Exploring an antibody interface on a DUF1499 protein

The binder covers a patch of strands and adjoining loops on a DUF1499 domain-containing protein from Bacillaceae, where a phenylalanine and a methionine lie among charged and polar side chains. It is an antibody Fv, with residues numbered sequentially along each chain. Every structure and every change in binding described here comes from prediction rather than measurement.

Target sequence: MALSHVLVGIIKSFEETKENPKVPELKTRYYRKTRDKMIEIVQQTIKQKLPKWKLKKVDPERGEIVVSKGSSLMIITVFKMTGMQSAIDVYCSKDGFLGDFGTSYTNIQQFFKALHTEVQPEKGN

Starting design: VH: QITLKESGPTLVKPTQTLTLTCTFSGFSDSLARVRVSWIRQPPGKALEWLALIVYYDRKLNNPSLKSRLTVTKDTSKNQVVLTMTNMDPVDTATYYCARHYSYDDGNYWGQGTLVTVSS VL: DIQMTQSPSSLSTSVGDRVTITCRASQGISYSLAWYQQKPGKAPKLLIYEANILQSGVASRFSGSGSGTDFTFTISSLQPEDVATYFCQQDASSPLTFGQGTKLEIK

A model of the two together, with the target as the first chain:
Amino acid sequence: MALSHVLVGIIKSFEETKENPKVPELKTRYYRKTRDKMIEIVQQTIKQKLPKWKLKKVDPERGEIVVSKGSSLMIITVFKMTGMQSAIDVYCSKDGFLGDFGTSYTNIQQFFKALHTEVQPEKGN
Amino acid sequence: QITLKESGPTLVKPTQTLTLTCTFSGFSDSLARVRVSWIRQPPGKALEWLALIVYYDRKLNNPSLKSRLTVTKDTSKNQVVLTMTNMDPVDTATYYCARHYSYDDGNYWGQGTLVTVSS
Amino acid sequence: DIQMTQSPSSLSTSVGDRVTITCRASQGISYSLAWYQQKPGKAPKLLIYEANILQSGVASRFSGSGSGTDFTFTISSLQPEDVATYFCQQDASSPLTFGQGTKLEIK
Repeated sequence: MALSHVLVGIIKSFEETKENPKVPELKTRYYRKTRDKMIEIVQQTIKQKLPKWKLKKVDPERGEIVVSKGSSLMIITVFKMTGMQSAIDVYCSKDGFLGDFGTSYTNIQQFFKALHTEVQPEKGN
Repeated sequence: QITLKESGPTLVKPTQTLTLTCTFSGFSDSLARVRVSWIRQPPGKALEWLALIVYYDRKLNNPSLKSRLTVTKDTSKNQVVLTMTNMDPVDTATYYCARHYSYDDGNYWGQGTLVTVSS
Repeated sequence: DIQMTQSPSSLSTSVGDRVTITCRASQGISYSLAWYQQKPGKAPKLLIYEANILQSGVASRFSGSGSGTDFTFTISSLQPEDVATYFCQQDASSPLTFGQGTKLEIK
């Protein structure tokens, strides 16, 4: 137990959004846009507002957009709730010698802050 | 080939809680990524949508019933479970689980299970 | 809630005839509409999704058209096995809603 505890602390750290997170700012975001339109908006947001993040992969079938910045990796998943409502989850990790020191949380928040200059989220529920 | 099967009680007394299970078989992808809904059809009446569970645990419930409904996924058992509280005779219907259109396959419905609510 | 109004409620026609069923949404739903076939004692079967896309494995005599609020379902040449009730359904907004159905019979 002690070895795995120490190794986790210095190898890798991550954050992810979910429906009922312990930190409210990591909640899944909902939008009144189609899935395909939201995928377009996410890609535009990254290109225009987050130029340090490089696009690694777009999987339109799964609605997954993978971007990287240095040793940080962010996976943005856009999924259909209804034909006019979509949702976004974000996973962010950072590989590094000393963990991420909150970098993954900050990266997720910066992504949503940038996204929300282009589209406003719905009230969660 | 993917199949869905509803299971649970066929007779329920008023005020009791109904629990129905939808079991998937022949499924190659993780259940977590599919869109699954519960729909009911009272005898001789139109279909009524009850709930939708999407991806891992994102849910939409019919607002007219939302305080009575709980929908969960158990990906380890390939199951989606509907719980409906305070059953009333007007809830007598055939209950279906359905997989909505997705990137993998077409829409699939279970055969349905008739639930009768009476004393 | 988006109400789906389906017309006609029933239809009786001959093998080989062209069948047309309409569905109107109370609010704009873009293309977010599906058509289902339900045979007696059976679960509904998806025929058409996104208003006009034919589901895999469905006969080409079935088609859909329309967008916004007005939608049309067509069987180009009615076959005996097409005796069923047909429903439209919107999935544009929660709650998801169905039309009342059109019962199709052959004379």

The starting design is the first running best. Each candidate is made from the running best and compared with it.

1. Q: Heavy-chain R58, in CDR-H2, lies against target K18, E19, T28, F79 and M81, forming salt bridges with E19 and D89 and a hydrogen bond with T28. Is R to L at position 58 likely to make the binder stickier? A: No, it is predicted to be far less sticky. No reliable bound arrangement emerges. Leucine is hydrophobic but cannot supply arginine's polar bonds, which probably matter here.

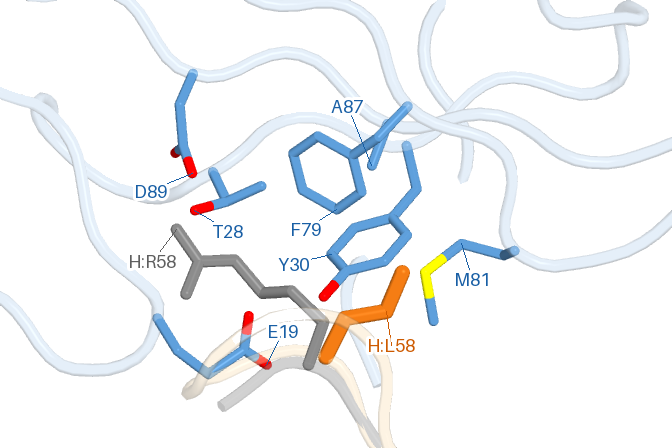
R to L at heavy-chain position 58, overlaid on the earlier pose, with the old side chain gray, the new one orange, and target residues including E19, F79 and D89 blue. Dashes in these pictures mark polar contacts in a single prediction; a bond that most other predictions lack is treated as absent in the text.

2. Q: Heavy-chain Y55 rests on target T77 and F79. Light-chain D91, in CDR-L3, has a salt bridge to target K80 and a backbone hydrogen bond to G83. Would Y to L at position 55 with D to T at position 91 mature affinity? A: No, predicted affinity erodes sharply. The new contacts are uncertain. Losing the aromatic ring, the negative charge or both could be responsible.

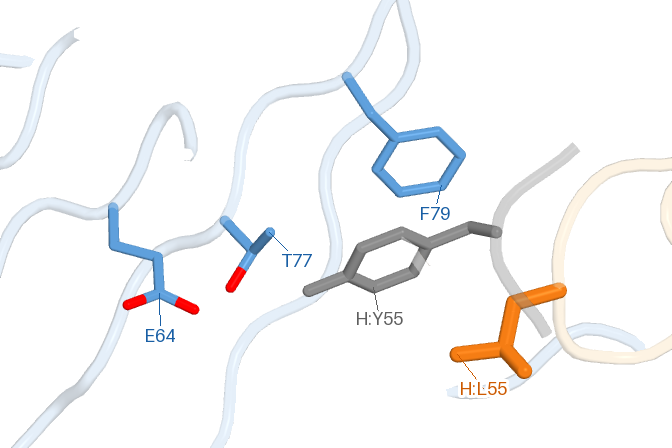
Y to L at heavy-chain position 55, overlaid on the earlier pose beside target E64, T77 and F79.

3. Q: Light-chain I29, in CDR-L1, grazes target M84. Light-chain A92 sits against M84 and makes backbone hydrogen bonds to target T82 and M84. Which direction does binding move with I to R at position 29 and A to V at position 92? A: Downward, in the prediction. The binder cannot be placed with confidence. Branched valine might crowd the backbone pairing, but the arginine could also be at fault.

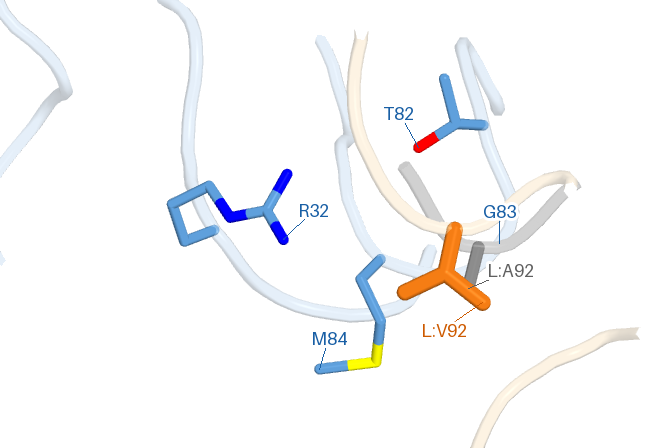
A to V at light-chain position 92, with target R32, T82, G83 and M84.

4. Q: Light-chain S93, in CDR-L3, only brushes target R32 and T82. Is S to I at position 93 likely to make the binder stickier? A: No, predicted binding is about unchanged, and serine stays. Isoleucine meets target R32 and M84, and the heavy chain gains contacts with target Y30 and M81. Losses elsewhere, including the salt bridge from heavy-chain R33 to target E64, may cancel these gains.

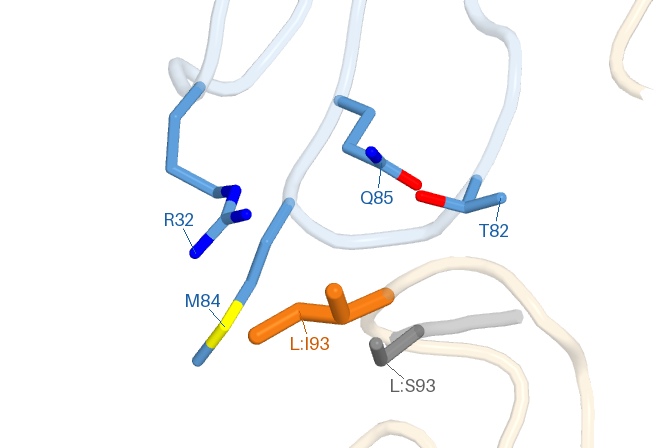
S to I at light-chain position 93, with target R32, T82, M84 and Q85.

5. Q: Heavy-chain L60, in CDR-H2, leans on target M81. Would L to Y at position 60 be considered affinity-maturing? A: No, it erodes computed affinity. There is no dependable pose to inspect, but a larger, rigid ring may fit beside the methionine less easily than leucine does.

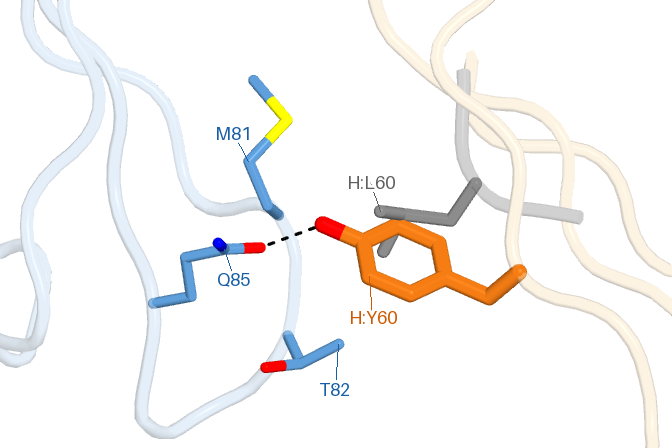
L to Y at heavy-chain position 60, with target M81, T82 and Q85.

6. Q: Heavy-chain R58 reaches across target F79 and M81 and pairs with E19 and D89. Which direction does binding move with R to N at position 58? A: Predicted binding moves downward. The bound geometry is unresolved. Asparagine is polar but short and neutral, so this result and the leucine one suggest that the site needs reach and positive charge.

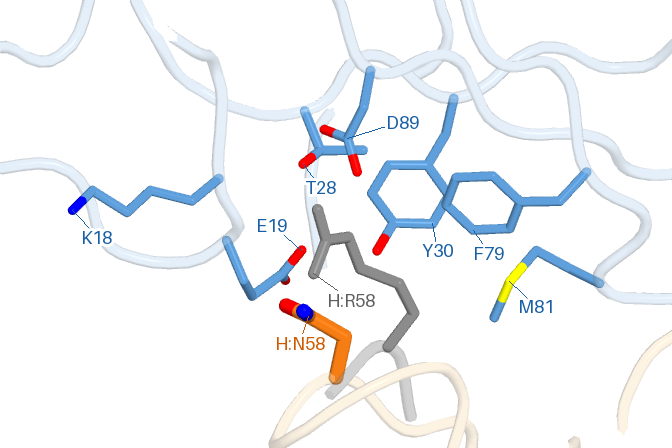
R to N at heavy-chain position 58, overlaid on the earlier pose near target E19, T28, F79 and D89.

7. Q: Light-chain D91 pairs its charge with target K80 and its backbone with target G83. Is D to N at position 91 likely to make the binder stickier? A: No, it is expected to be less sticky. No trustworthy pose is found. Asparagine keeps roughly the same shape, which points to the missing charge as a plausible cause.

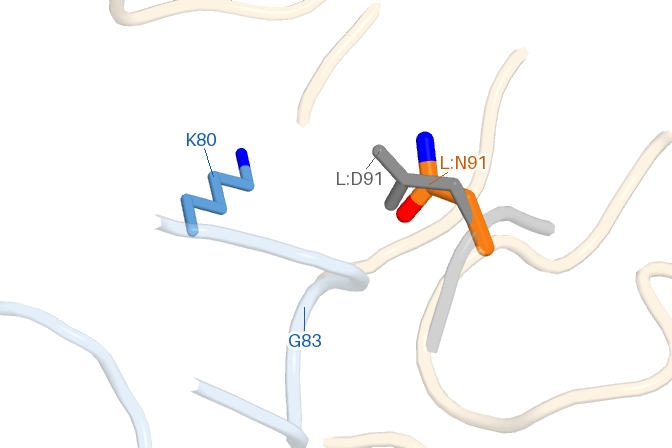
D to N at light-chain position 91, with target K80 and G83.

8. Q: Heavy-chain R35, in CDR-H1, hydrogen-bonds to the backbone of target M81 and lies against the similarly charged K80. Heavy-chain L60 also touches M81. Would R to Y at position 35 with L to V at position 60 mature affinity? A: No, modelled affinity erodes greatly. The contacts cannot be read reliably. Any relief of charge repulsion may be outweighed by a lost hydrogen bond or valine's shorter reach.

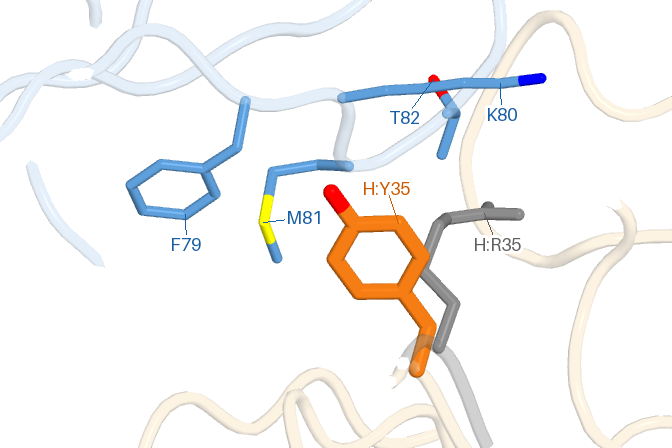
R to Y at heavy-chain position 35, overlaid on the earlier pose beside target F79, K80, M81 and T82.

9. Q: Heavy-chain V54, in CDR-H2, covers target F79 and M81, with heavy-chain L60 also against M81. Which direction does binding move with V to A at position 54 and L to D at position 60? A: Steeply downward, by prediction. No convincing complex forms in the model. Both substitutions remove hydrophobic surface, and one brings a charge toward the methionine, so either could contribute.

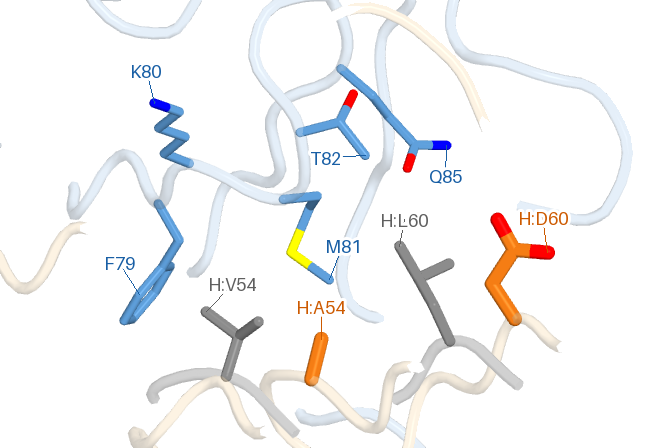
V to A at heavy-chain position 54 and L to D at position 60, with target F79, K80 and M81.

10. Q: Neither heavy-chain Y56, in CDR-H2, nor light-chain N52, in CDR-L2, touches the target consistently. Are Y to K at position 56 and N to S at position 52 likely to make the binder stickier? A: Yes, it is predicted to be far stickier, and this candidate becomes the running best. The lysine lies against target D89, while the serine makes no lasting contact. Positive charge near an acidic residue is a plausible explanation, although neither substitution is tested alone.

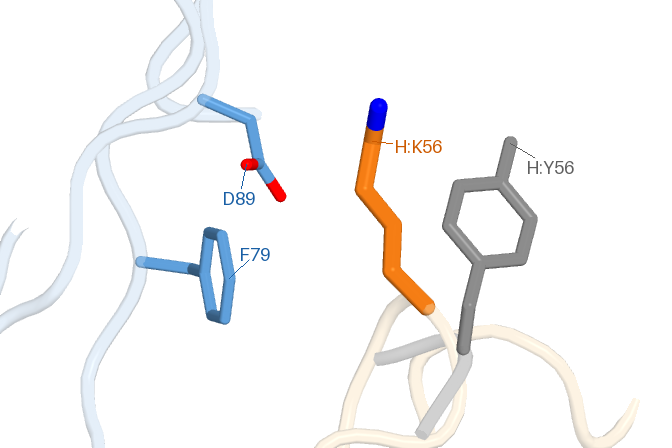
Y to K at heavy-chain position 56, with target F79 and D89.

11. Q: Light-chain S32, in CDR-L1, skims target G83 and M84. Would S to Y at position 32 be considered affinity-maturing? A: No, predicted affinity erodes. Tyrosine presses on both residues and other contacts appear, but heavy-chain K56 leaves target D89. Target K80 also loses its salt bridge with light-chain D91 and its backbone hydrogen bond with heavy-chain R35. The ring may gain its place at their expense.

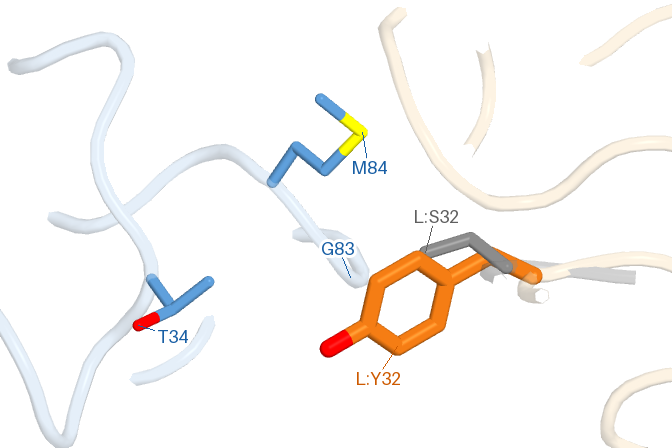
S to Y at light-chain position 32, with target T34, G83 and M84.

12. Q: In this running best, light-chain S93 still makes only glancing contact with target R32 and T82. Which direction does binding move with S to I at position 93? A: Nowhere; computed binding stays about flat, and the substitution is not kept. Isoleucine rests on target R32, and the light-chain S94 backbone bonds to target Q85. The same two bonds to target K80 disappear as in candidate 11, so their loss can apparently be offset.

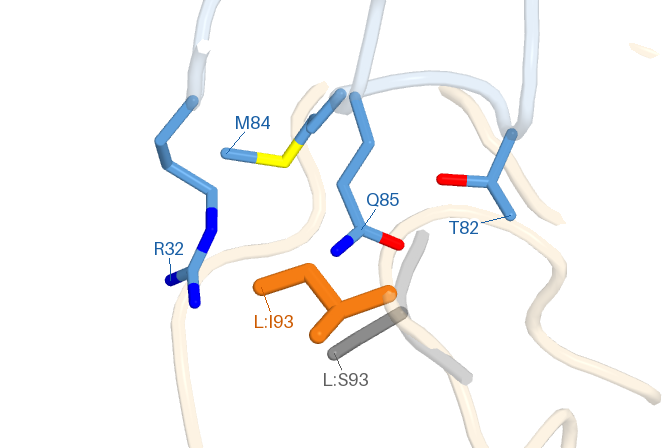
S to I at light-chain position 93, beside target R32, T82, M84 and Q85.

13. Q: Heavy-chain R58 bonds with target E19, T28 and D89 while covering F79 and M81. Light-chain S30, in CDR-L1, hardly reaches target M84. Are R to L at position 58 and S to D at position 30 likely to make the binder stickier? A: No, it is modelled as less sticky. Leucine contacts target E19, T28, F79 and M81 without the polar bonds, and heavy-chain Y55 and K56 each lose a contact. The aspartate remains peripheral, so the missing arginine is the likelier cause, consistent with candidate 1.

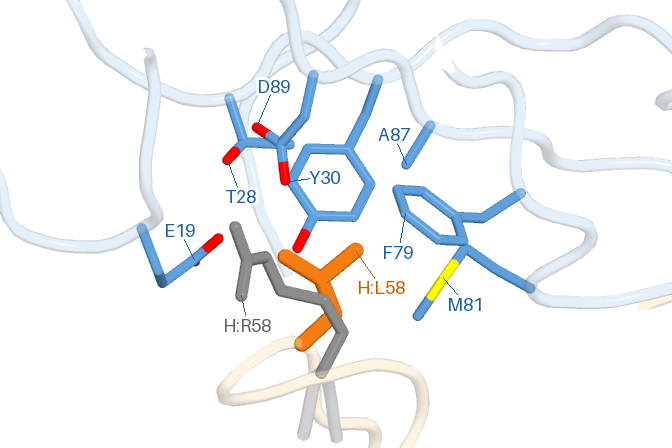
R to L at heavy-chain position 58, with target E19, T28, F79, M81 and D89.

14. Q: Heavy-chain K59, in CDR-H2, just brushes target M81. Would K to Y at position 59 be considered affinity-maturing? A: Yes, it is predicted to mature affinity, and it joins the running best. Tyrosine itself only grazes target E19, M81 and N125. Nearby, heavy-chain K56 trades target D89 for a salt bridge with E16, and heavy-chain Y55 reaches D89. Heavy-chain R58 gives up target E19 and bonds to the T17 backbone. The benefit may be indirect, through a resettling of the loop.

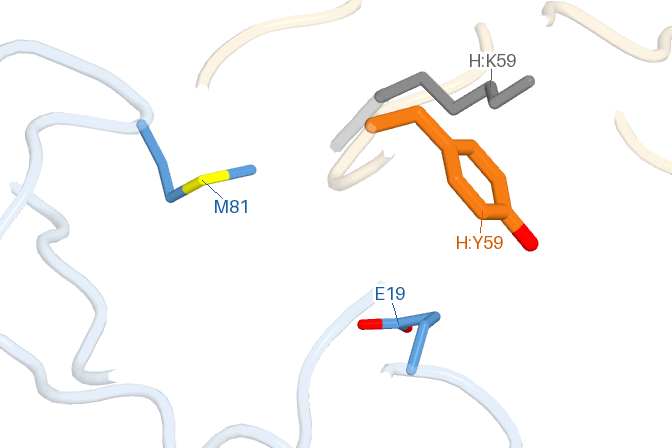
K to Y at heavy-chain position 59, with target E19 and M81.

15. Q: Heavy-chain R58 now bonds with target T17, T28 and D89 and lies against K18, F79 and M81. Light-chain S93 skims target R32 and T82. Which direction does binding move with R to L at position 58 and S to I at position 93? A: Far downward, in the prediction. Leucine touches target T28, F79 and M81, and isoleucine meets R32 and M84, but the binder shifts and heavy-chain R33 loses target R62 and E64. Since the isoleucine alone makes little difference in earlier candidates, removing the arginine probably drives the decline.

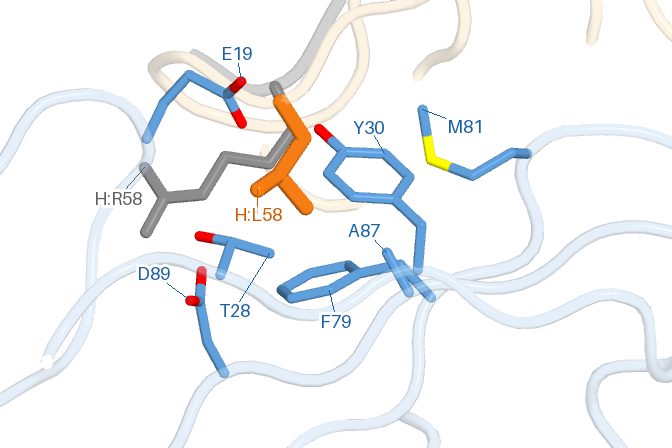
R to L at heavy-chain position 58, among target T28, F79, M81 and D89.

16. Q: Light-chain S32 now makes only faint contact with target G83. Is S to Y at position 32 likely to make this running best stickier? A: No, it is expected to be much less sticky. The ring again covers target G83 and M84. Despite gains elsewhere, heavy-chain Y55 loses target T77 and D89, and heavy-chain R35 loses its bond to the target K80 backbone. Bulk here seems to disturb how the heavy chain sits.

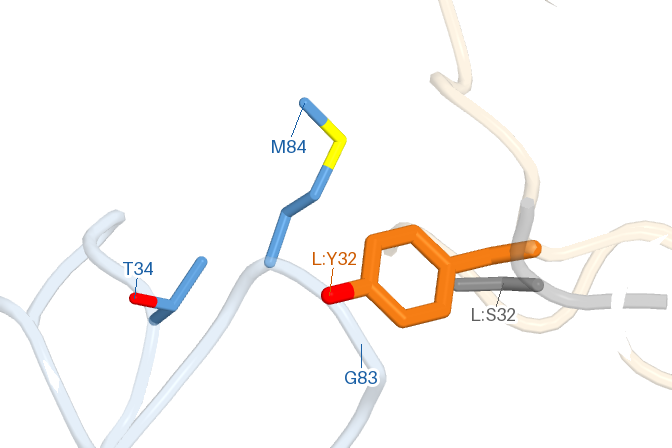
S to Y at light-chain position 32, beside target T34, G83 and M84.

17. Q: Heavy-chain L60 still rests on target M81. Would L to T at position 60 be considered affinity-maturing? A: No, computed affinity erodes severely. The binder's placement is uncertain. Threonine is shorter and more polar than leucine, and since tyrosine also fares poorly, the site probably favors both leucine's shape and its hydrophobic character.

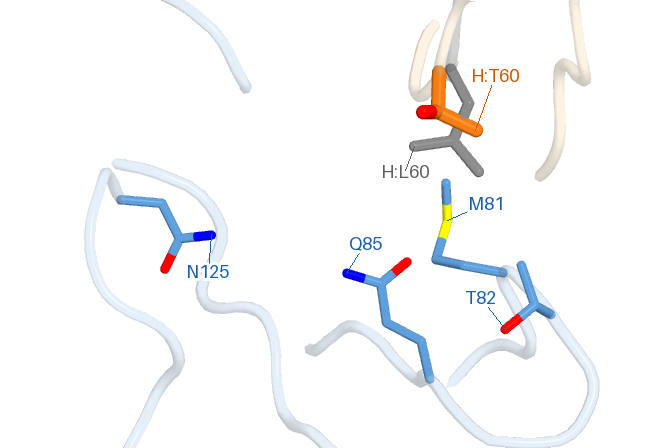
L to T at heavy-chain position 60, with target M81, T82, Q85 and N125.

The best design overall is candidate 14, predicted to bind far better than the start, with a confidently modelled interface. It carries Y to K at heavy-chain position 56, K to Y at heavy-chain position 59 and N to S at light-chain position 52.

Final design: VH: QITLKESGPTLVKPTQTLTLTCTFSGFSDSLARVRVSWIRQPPGKALEWLALIVYKDRYLNNPSLKSRLTVTKDTSKNQVVLTMTNMDPVDTATYYCARHYSYDDGNYWGQGTLVTVSS VL: DIQMTQSPSSLSTSVGDRVTITCRASQGISYSLAWYQQKPGKAPKLLIYEASILQSGVASRFSGSGSGTDFTFTISSLQPEDVATYFCQQDASSPLTFGQGTKLEIK

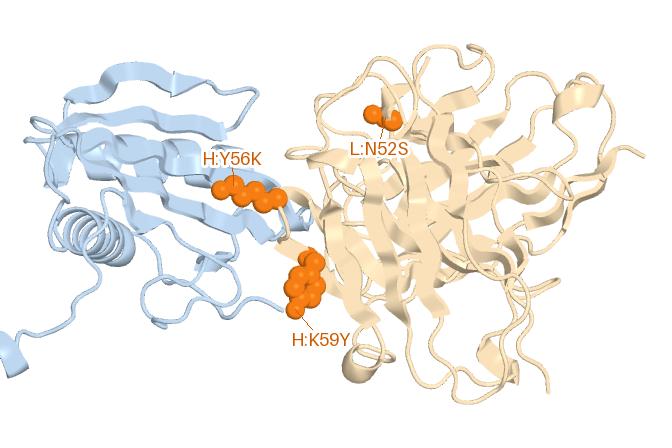
The whole final complex, with the target pale blue, the binder pale orange and side chains that differ from the start as orange spheres.

The predictions favor a binder that covers target F79 and M81 with hydrophobic groups and offers positive charge to the acidic residues nearby. CDR-H2 does much of this work. Heavy-chain V54, Y55 and L60 supply the cover, R58 adds a long side chain that bonds to target T28 and D89, and K56 pairs with target E16. Tyrosine is preferred to lysine at heavy-chain position 59, despite little direct contact. The evidence for heavy-chain positions 58, 59 and 60 includes single substitutions, whereas positions 54, 55 and 56 change only alongside others.

Around this core, the predictions favor an acidic side chain at light-chain position 91, facing target K80, and possibly a small one at position 92, where the backbone bonds to target T82 and M84. Heavy-chain R33 and R35 add polar bonds, and heavy-chain Y103, which is never varied, contacts target R35 and E61.

The changes to avoid, on these predictions, are shortening and neutralizing heavy-chain R58, putting a polar or aromatic residue in place of heavy-chain L60, removing the charge of light-chain D91 and placing a bulky ring at light-chain position 32. Extra contact at the edge, as with isoleucine at light-chain position 93, brings no predicted gain when established bonds are lost in exchange.